Researcher: The target is a tetratricopeptide repeat protein from Owenweeksia hongkongensis.

Target sequence: MKNWLYVLLVSVFAFLNSNTAWCQNAVELGDLYEQLSGESEEGLALLLEKIGEPDNNRERASKGVLLMKFAAFQSGPGDKLSTFKEGHTLLENAISKEPENSEYLFFRLLIQENAPRILGYSDNIEADASKIRESYNGLSQELKNAILAYSKTSKALNSEDLD

Starting minibinder: HLSEEEREALIEKEKGDVVNLAKDIKKSSKELRRLIAAAKAAGGGDKEKIAAVKRELKYLIRKIIVFLIYTIQFIRESPGHAEDLFKDIAKV

The predicted pose of the binder on its target:
Amino acid sequence: MKNWLYVLLVSVFAFLNSNTAWCQNAVELGDLYEQLSGESEEGLALLLEKIGEPDNNRERASKGVLLMKFAAFQSGPGDKLSTFKEGHTLLENAISKEPENSEYLFFRLLIQENAPRILGYSDNIEADASKIRESYNGLSQELKNAILAYSKTSKALNSEDLD
Amino acid sequence: HLSEEEREALIEKEKGDVVNLAKDIKKSSKELRRLIAAAKAAGGGDKEKIAAVKRELKYLIRKIIVFLIYTIQFIRESPGHAEDLFKDIAKV
């Protein structure tokens, strides 16, 4: 009797996981920006699983910034550094393909302003902030909202300069 | 206030973190040599390959720094386990 219940539960779990992954094929902008502003390990892990292997440059940039935030939740210092490096590589590769993309520069600014000093990842803060300010009025409303919310705690982005 | 079992589990985790950093350093050193060879094979003008070399080197240096910090902290906090740590590192 317990063996049949175990088999049923495992089968239902596998079926639900398969259907859930199939039904959630793309990362929505709202979900991404919510996780960037928060500190949810589960939320970050869910979005990273949804992306999997990036299919386009935006997914590459999104996975990059999510991995760099997710690094804080890794169990040991080696895994923290390796996860951060993977995210750093993905984001820089995405920026190299679209160097003027203000969304990707916003991702880099968000990480570089908040990364531990030992990582030495802070070289682009002022340049990225300047580009974001210059482009702000032409950005999508959802990206504008995310940038404006972050500007309230950012030193490089001043909310007075966004308008 | 930790029990003896909880304290021993923490010591094993901290030792494991140091040993895993040593393994990561060995792996990163091998990867760095591979990336340097690839950049040389491309003639030194491939900016993407050069950037990969620089990034790997920066993270290798960071891993070494963190490894040293964690090793020193472990020896200071758990001196009776230092010999076991060095034996485990030597196996890497």
């Amino acid at each position: 009797m317990k063996n049949w219940l175990y088999v049923l539960l495992v089968s239902v779990f596998a079926f639900l996981n398969s259907n859930t992954a199939w039904c959630q094929n793309a990362v929505e902008l709202g979900d991404l920006y919510e996780q960037l502003s928060g500190e949810s390990e589960e939320g970050l892990a869910l979005l990273l699983e949804k992306i999997g292997e990036p299919d386009n440059n935006r997914e590459r940039a999104s996975k990059g910034v999510l991995l760099m935030k997710f690094a804080a939740f890794q169990s040991g210092p080696g895994d923290k550094l390796s996860t951060f490096k993977e995210g750093h590589t993905l984001l820089e590769n995405a920026i190299s393909k679209e160097p003027e993309n203000s969304e990707y520069l916003f991702f880099r600014l968000l990480i570089q302003e908040n990364a531990p000093r030992i990582l030495g990842y802070s070289d682009n803060i002022e340049a990225d902030a300047s580009k974001i300010r210059e482009s702000y009025n032409g950005l999508s409303q959802e990206l504008k909202n995310a940038i404006l919310a972050y500007s309230k705690t950012s030193k490089a982005l001043n909310s007075e300069d966004l308008d | 206030h930790l029990s003896e079992e909880e304290r021993e589990a923490l010591i094993e985790k901290e030792k494991g973190d140091v040993v895993n950093l040593a393994k990561d350093i060995k792996k990163s050193s091998k990867e760095l040599r591979r990336l340097i060879a690839a950049a040389k094979a491309a003639g030194g003008g491939d900016k993407e390959k050069i950037a990969a070399v620089k990034r790997e080197l920066k993270y290798l240096i960071r891993k070494i720094i963190v490894f040293l910090i964690y090793t020193i902290q472990f020896i200071r906090e758990s001196p009776g386990h230092a010999e076991d740590l060095f034996k485990d590192i030597a196996k890497v």

Modeller: All structures and binding outcomes here are computed, and none is measured.

Researcher: The first mutant changes the binder's second helix with Arg55Gly, Glu56Lys and Tyr59Ile. Arg55 rests on the target's His88 and Thr89, Glu56 forms a salt bridge with Lys85, and Tyr59 lies against Phe84, Lys85 and His88, hydrogen-bonding to the histidine. What happens?

Modeller: Predicted binding is greatly reduced, with no reliable bound arrangement. Glycine can destabilize a helix, lysine may repel Lys85, and isoleucine lacks the ring, but their effects cannot be separated. The starting design remains the template, the best so far.

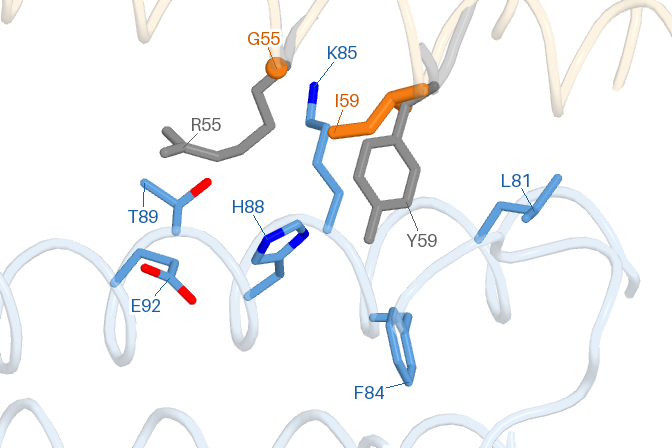
Tyr59Ile and Arg55Gly are overlaid near target Lys85, His88 and Thr89, with old side chains gray, new ones orange and target residues blue. The close-ups each come from a single predicted structure, whose polar contacts are dashed; the text counts only contacts that most of the models share.

Researcher: What about Tyr59Trp, enlarging that ring, with Leu68Met at a position without steady target contact?

Modeller: The pair is predicted to be neutral, so the template stays. Trp59 covers the same target residues without the hydrogen bond, while binder Arg55 loses its packing. There seems to be room for a larger ring.

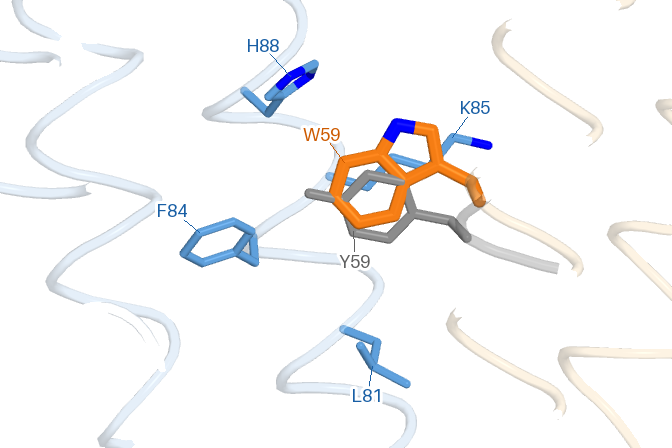
Tyr59Trp is shown beside target Phe84, Lys85 and His88.

Researcher: Binder Arg62, in the second helix, touches target Leu119 and hydrogen-bonds to the backbone of Ile118 and Leu119. How does Arg62Ile fare?

Modeller: It is computed to be strongly favorable and becomes the template. Ile62 nestles against target Leu81 and Leu119, while binder Lys58 now touches Gly120 and hydrogen-bonds to the backbone of Leu119 and Gly120. Those leucines probably prefer a nonpolar neighbor, with the lysine taking over the polar role.

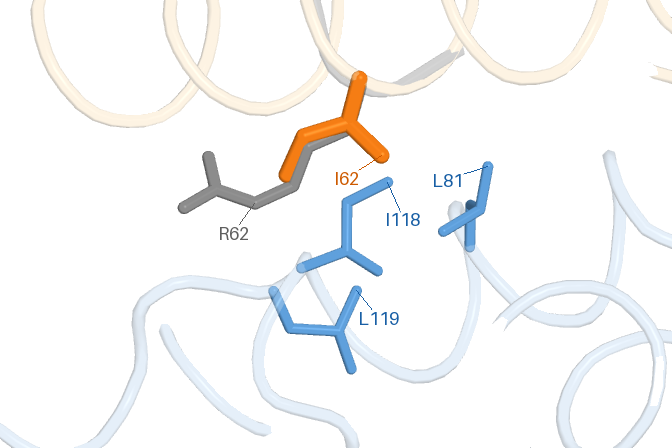
Arg62Ile is superimposed among target Leu81, Ile118 and Leu119.

Researcher: Now take Arg55Lys, Val66Ala and Tyr70Lys. Binder Arg55 currently contacts His88 and hydrogen-bonds to Thr89, Val66 leans on Leu81, and Tyr70 covers Pro77.

Modeller: Together they are expected to reduce affinity sharply, and no dependable complex emerges. Losing nonpolar cover over Leu81 and Pro77 is a plausible cause, though no swap is isolated.

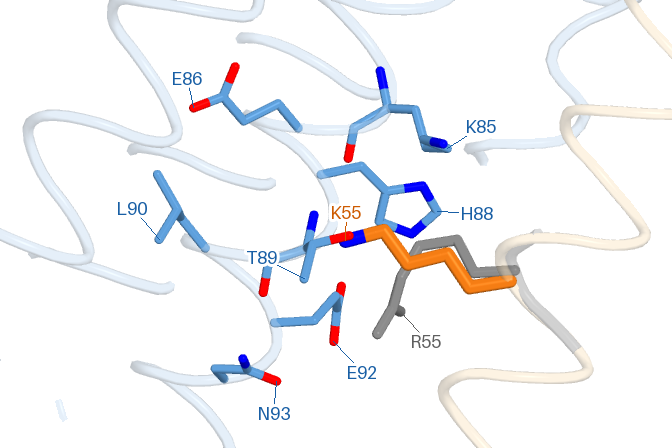
Arg55Lys is overlaid near target His88, Thr89 and Glu92.

Researcher: And Lys13Glu with Tyr70Pro? Lys13, in the binder's first helix, only grazes target Ser75, while Tyr70 sits on Pro77.

Modeller: This mutant is predicted to be highly deleterious, with its placement uncertain. Proline removes the ring and tends to break helices, making it the likelier culprit, but the charge reversal could contribute.

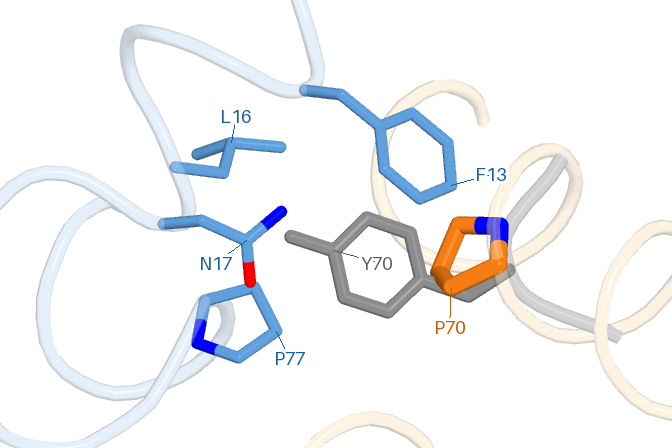
Tyr70Pro is overlaid near target Phe13, Leu16, Asn17 and Pro77.

Researcher: Binder Asp17, in the first helix, also touches Pro77, and Glu56 pairs with Lys85. What do Asp17Thr and Glu56Arg do?

Modeller: They are computed to be very unfavorable, leaving no trustworthy docking. Arginine would put a positive charge beside Lys85, as lysine would have earlier. Repulsion is a reasonable guess, although threonine's share is unknown.

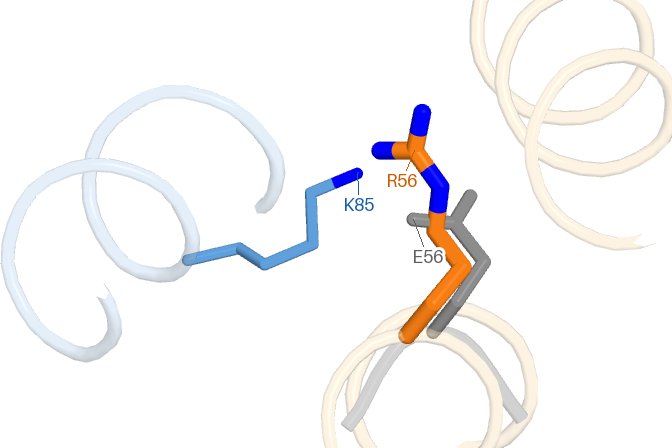
Glu56Arg is overlaid next to target Lys85.

Researcher: Consider Leu21Met with Lys58Ser. Leu21, in the first helix, lies over target Pro77 and Gly78, and Lys58 holds the loop backbone at Leu119 and Gly120.

Modeller: Predicted binding is much reduced. Met21 keeps Pro77 but loses Gly78, and Ser58 makes no lasting contact. Binder Asp24 gains a hydrogen bond to Ser82, while Arg55 loses its bond to Thr89. Serine is probably too short to reach the loop, though either swap could be costly.

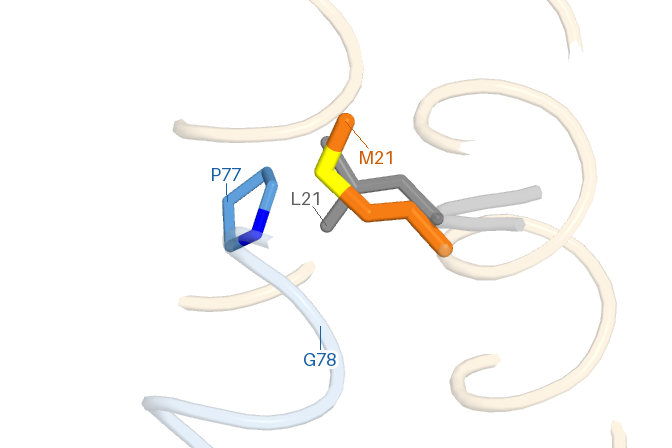
Leu21Met is shown against target Pro77 and Gly78.

Researcher: What of Glu48Gln and Glu56Leu? Glu48, in the second helix, merely brushes target Ser96 and Lys97, whereas Glu56 has its bridge to Lys85.

Modeller: The combination is predicted to be deleterious, though less severely. Gln48 stays marginal, Leu56 rests against Lys85, and Arg55 again loses its hydrogen bond. Packing probably cannot replace the charge pairing, but both swaps remove an acid, so the blame is uncertain.

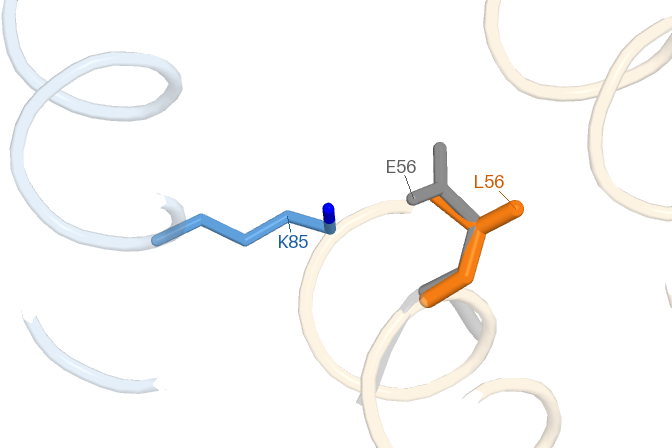
Glu56Leu is shown beside target Lys85.

Researcher: How about Asp17Leu with Tyr59Asn, changing a contact with target Pro77 and the ring over Phe84, Lys85 and His88?

Modeller: A large loss of affinity is expected, and the binder finds no convincing position. Asparagine may be too small and polar to stand in for the ring. Leu17 could also be responsible.

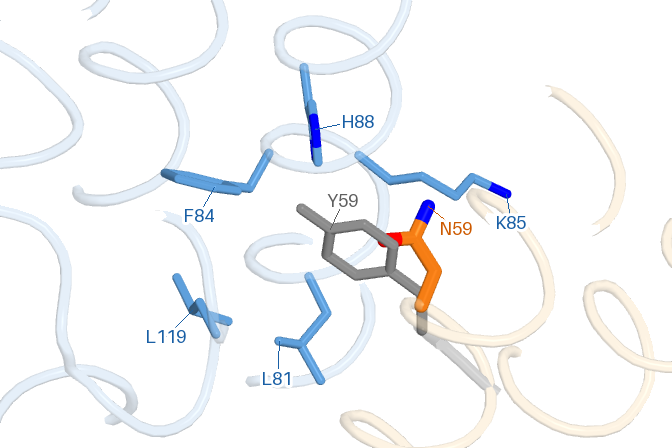
Tyr59Asn is overlaid near target Phe84, Lys85 and His88.

Researcher: Tyr59Phe alone removes just the hydroxyl from the residue that hydrogen-bonds to target His88. Does that matter?

Modeller: Predicted binding is essentially unchanged, and the template keeps tyrosine. Phe59 preserves the packing without that bond. Binder Lys58 also loses its packing on Gly120, and Lys63 its hydrogen bond to Ser82. As with tryptophan, the ring appears to be what counts.

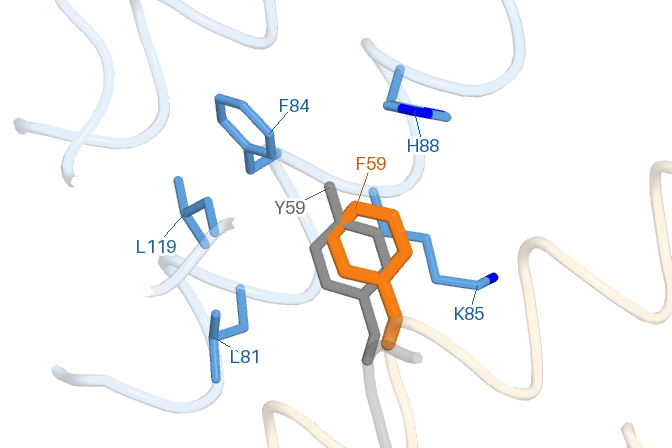
Tyr59Phe is shown with target Phe84, Lys85 and His88.

Researcher: Next comes Arg55Leu with Gln73Glu. Arg55 lies against target His88 and Thr89, bonding to the latter, and Gln73 has no stable contact.

Modeller: These swaps are expected to enhance affinity, and both enter the template. Leu55 keeps the packing without the hydrogen bond, and Glu73 stays off the interface. The same Lys58 and Lys63 contacts lapse as with phenylalanine. Leucine may fit better by removing a positive charge near Lys85, but Glu73 could help through overall charge.

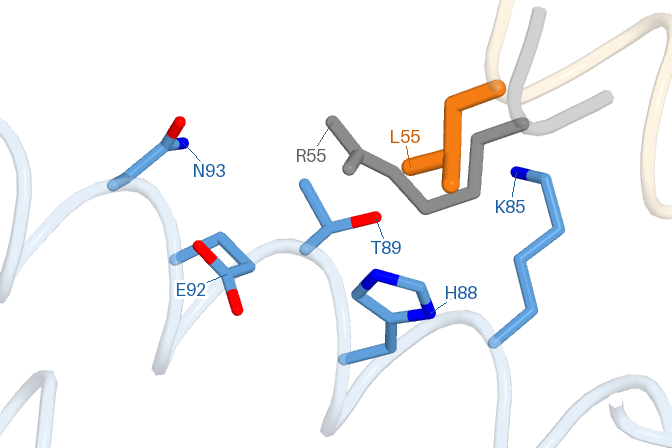
Arg55Leu is shown near target Lys85, His88 and Thr89.

Researcher: What follows from Asp24Leu, Leu60Thr and Lys63Tyr? Asp24, in the first helix, skims target Gly78, Asp79 and Ser82. In the second, Leu60 makes no steady contact and Lys63 lies on Leu81.

Modeller: Predicted binding is improved, and all three are carried forward. Leu24 settles on Gly78, Tyr63 rests on Leu81, Thr60 remains out of contact, and binder Leu55 now reaches Lys85. Removing an acid near Asp79 and placing a ring on Leu81 both seem helpful, but the credit belongs to the group.

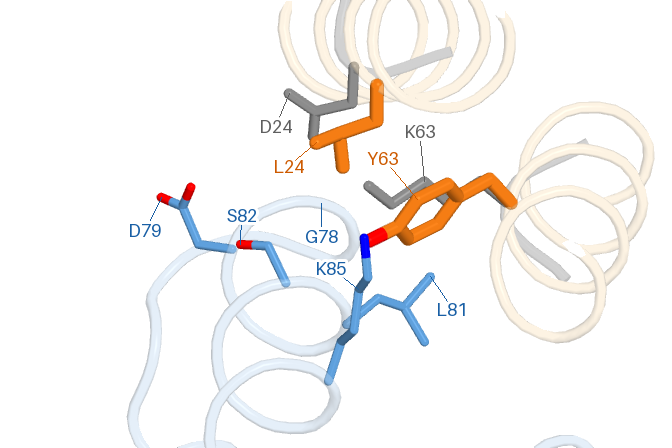
Lys63Tyr and Asp24Leu are shown with target Gly78, Asp79, Leu81 and Ser82.

Researcher: Tyr59Asp puts an acid where the ring meets target Phe84, Lys85 and His88. What is the result?

Modeller: That swap is computed to be unfavorable. Asp59 forms a salt bridge with Lys85, but the ring's packing disappears. Binder Leu55 loses Lys85, and Lys58 loses His88 and its bond to Leu119, despite new contacts from Leu24 to Leu81 and Lys58 to Gly120. A charge pair apparently cannot replace the broad aromatic surface.

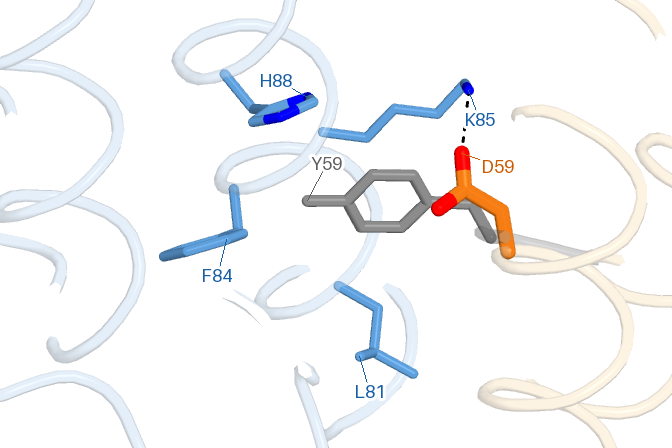
Tyr59Asp is shown beside target Phe84, Lys85 and His88.

Researcher: And Leu24Arg with Glu56Asp? Leu24 sits on target Gly78, and Glu56 still pairs with Lys85.

Modeller: Their net effect is predicted to be neutral, so neither is kept. Arg24 forms a salt bridge with Asp79 and both touches and hydrogen-bonds to Ser82, while Asp56 retains the Lys85 bridge. The new polar contacts may only offset lost packing and the cost of shedding water.

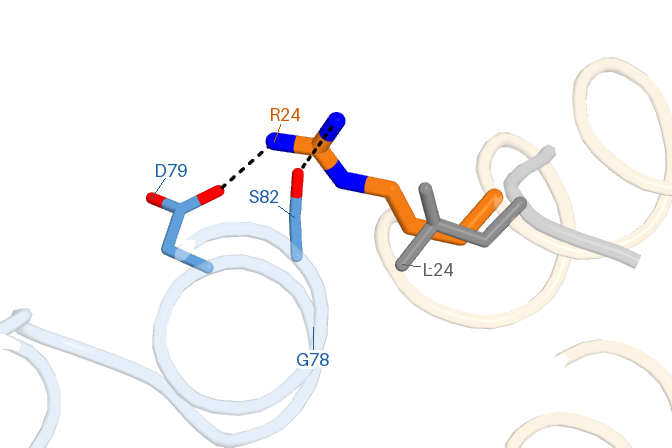
Leu24Arg is shown with target Gly78, Asp79 and Ser82.

Researcher: Binder Ile69, in the second helix, hardly reaches target Ile118. What does Ile69Trp do?

Modeller: Predicted binding is about the same, and the template stands. Trp69 makes no consistent target contact, so its extra bulk likely goes unused.

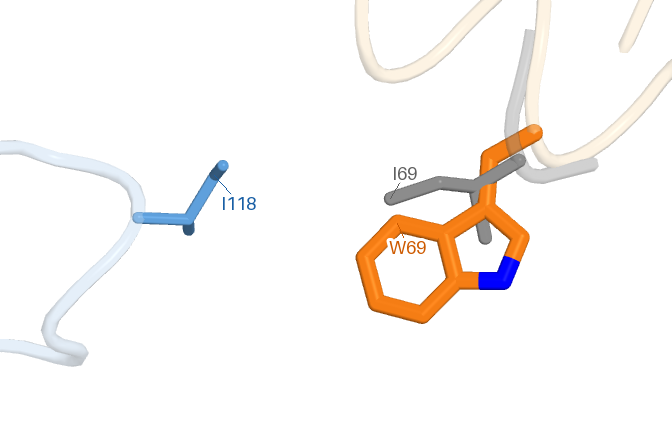
Ile69Trp is shown near target Ile118.

Researcher: Which design is best overall?

Modeller: It carries Asp24Leu, Arg55Leu, Leu60Thr, Arg62Ile, Lys63Tyr and Gln73Glu. Its predicted binding is greatly improved over the start, and its interface is modelled with confidence.

Final sequence: HLSEEEREALIEKEKGDVVNLAKLIKKSSKELRRLIAAAKAAGGGDKEKIAAVKLELKYTIIYIIVFLIYTIEFIRESPGHAEDLFKDIAKV

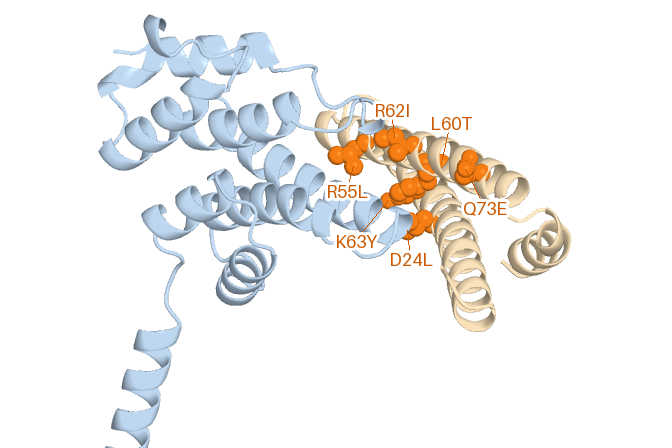
The final complex shows the target in pale blue, the binder in pale orange and the side chains that differ from the start as orange spheres.

Researcher: What does this target want from a binder?

Modeller: The predictions favor nonpolar cover along the target helix running from Pro77 to Thr89. The clearest case is isoleucine at binder position 62, between target Leu81 and Leu119. Position 59 needs an aromatic ring over Phe84, Lys85 and His88, with the hydroxyl optional. Binder Tyr63 and Val66 also cover Leu81, Leu55 meets Lys85 and His88, and Asp17, Leu21 and Tyr70 gather around Pro77, though these are only ever changed alongside other swaps. Position 24 appears to accept leucine or arginine.

The favored polar contacts are an acid at binder position 56 facing target Lys85, and Lys58 reaching the backbone of Leu119 and Gly120. The predictions argue against losing the ring at 59 and, less directly, against a positive charge at 56, a short side chain at 58, stripping the cover from Pro77 and Leu81, or putting glycine or proline in the binder's second helix.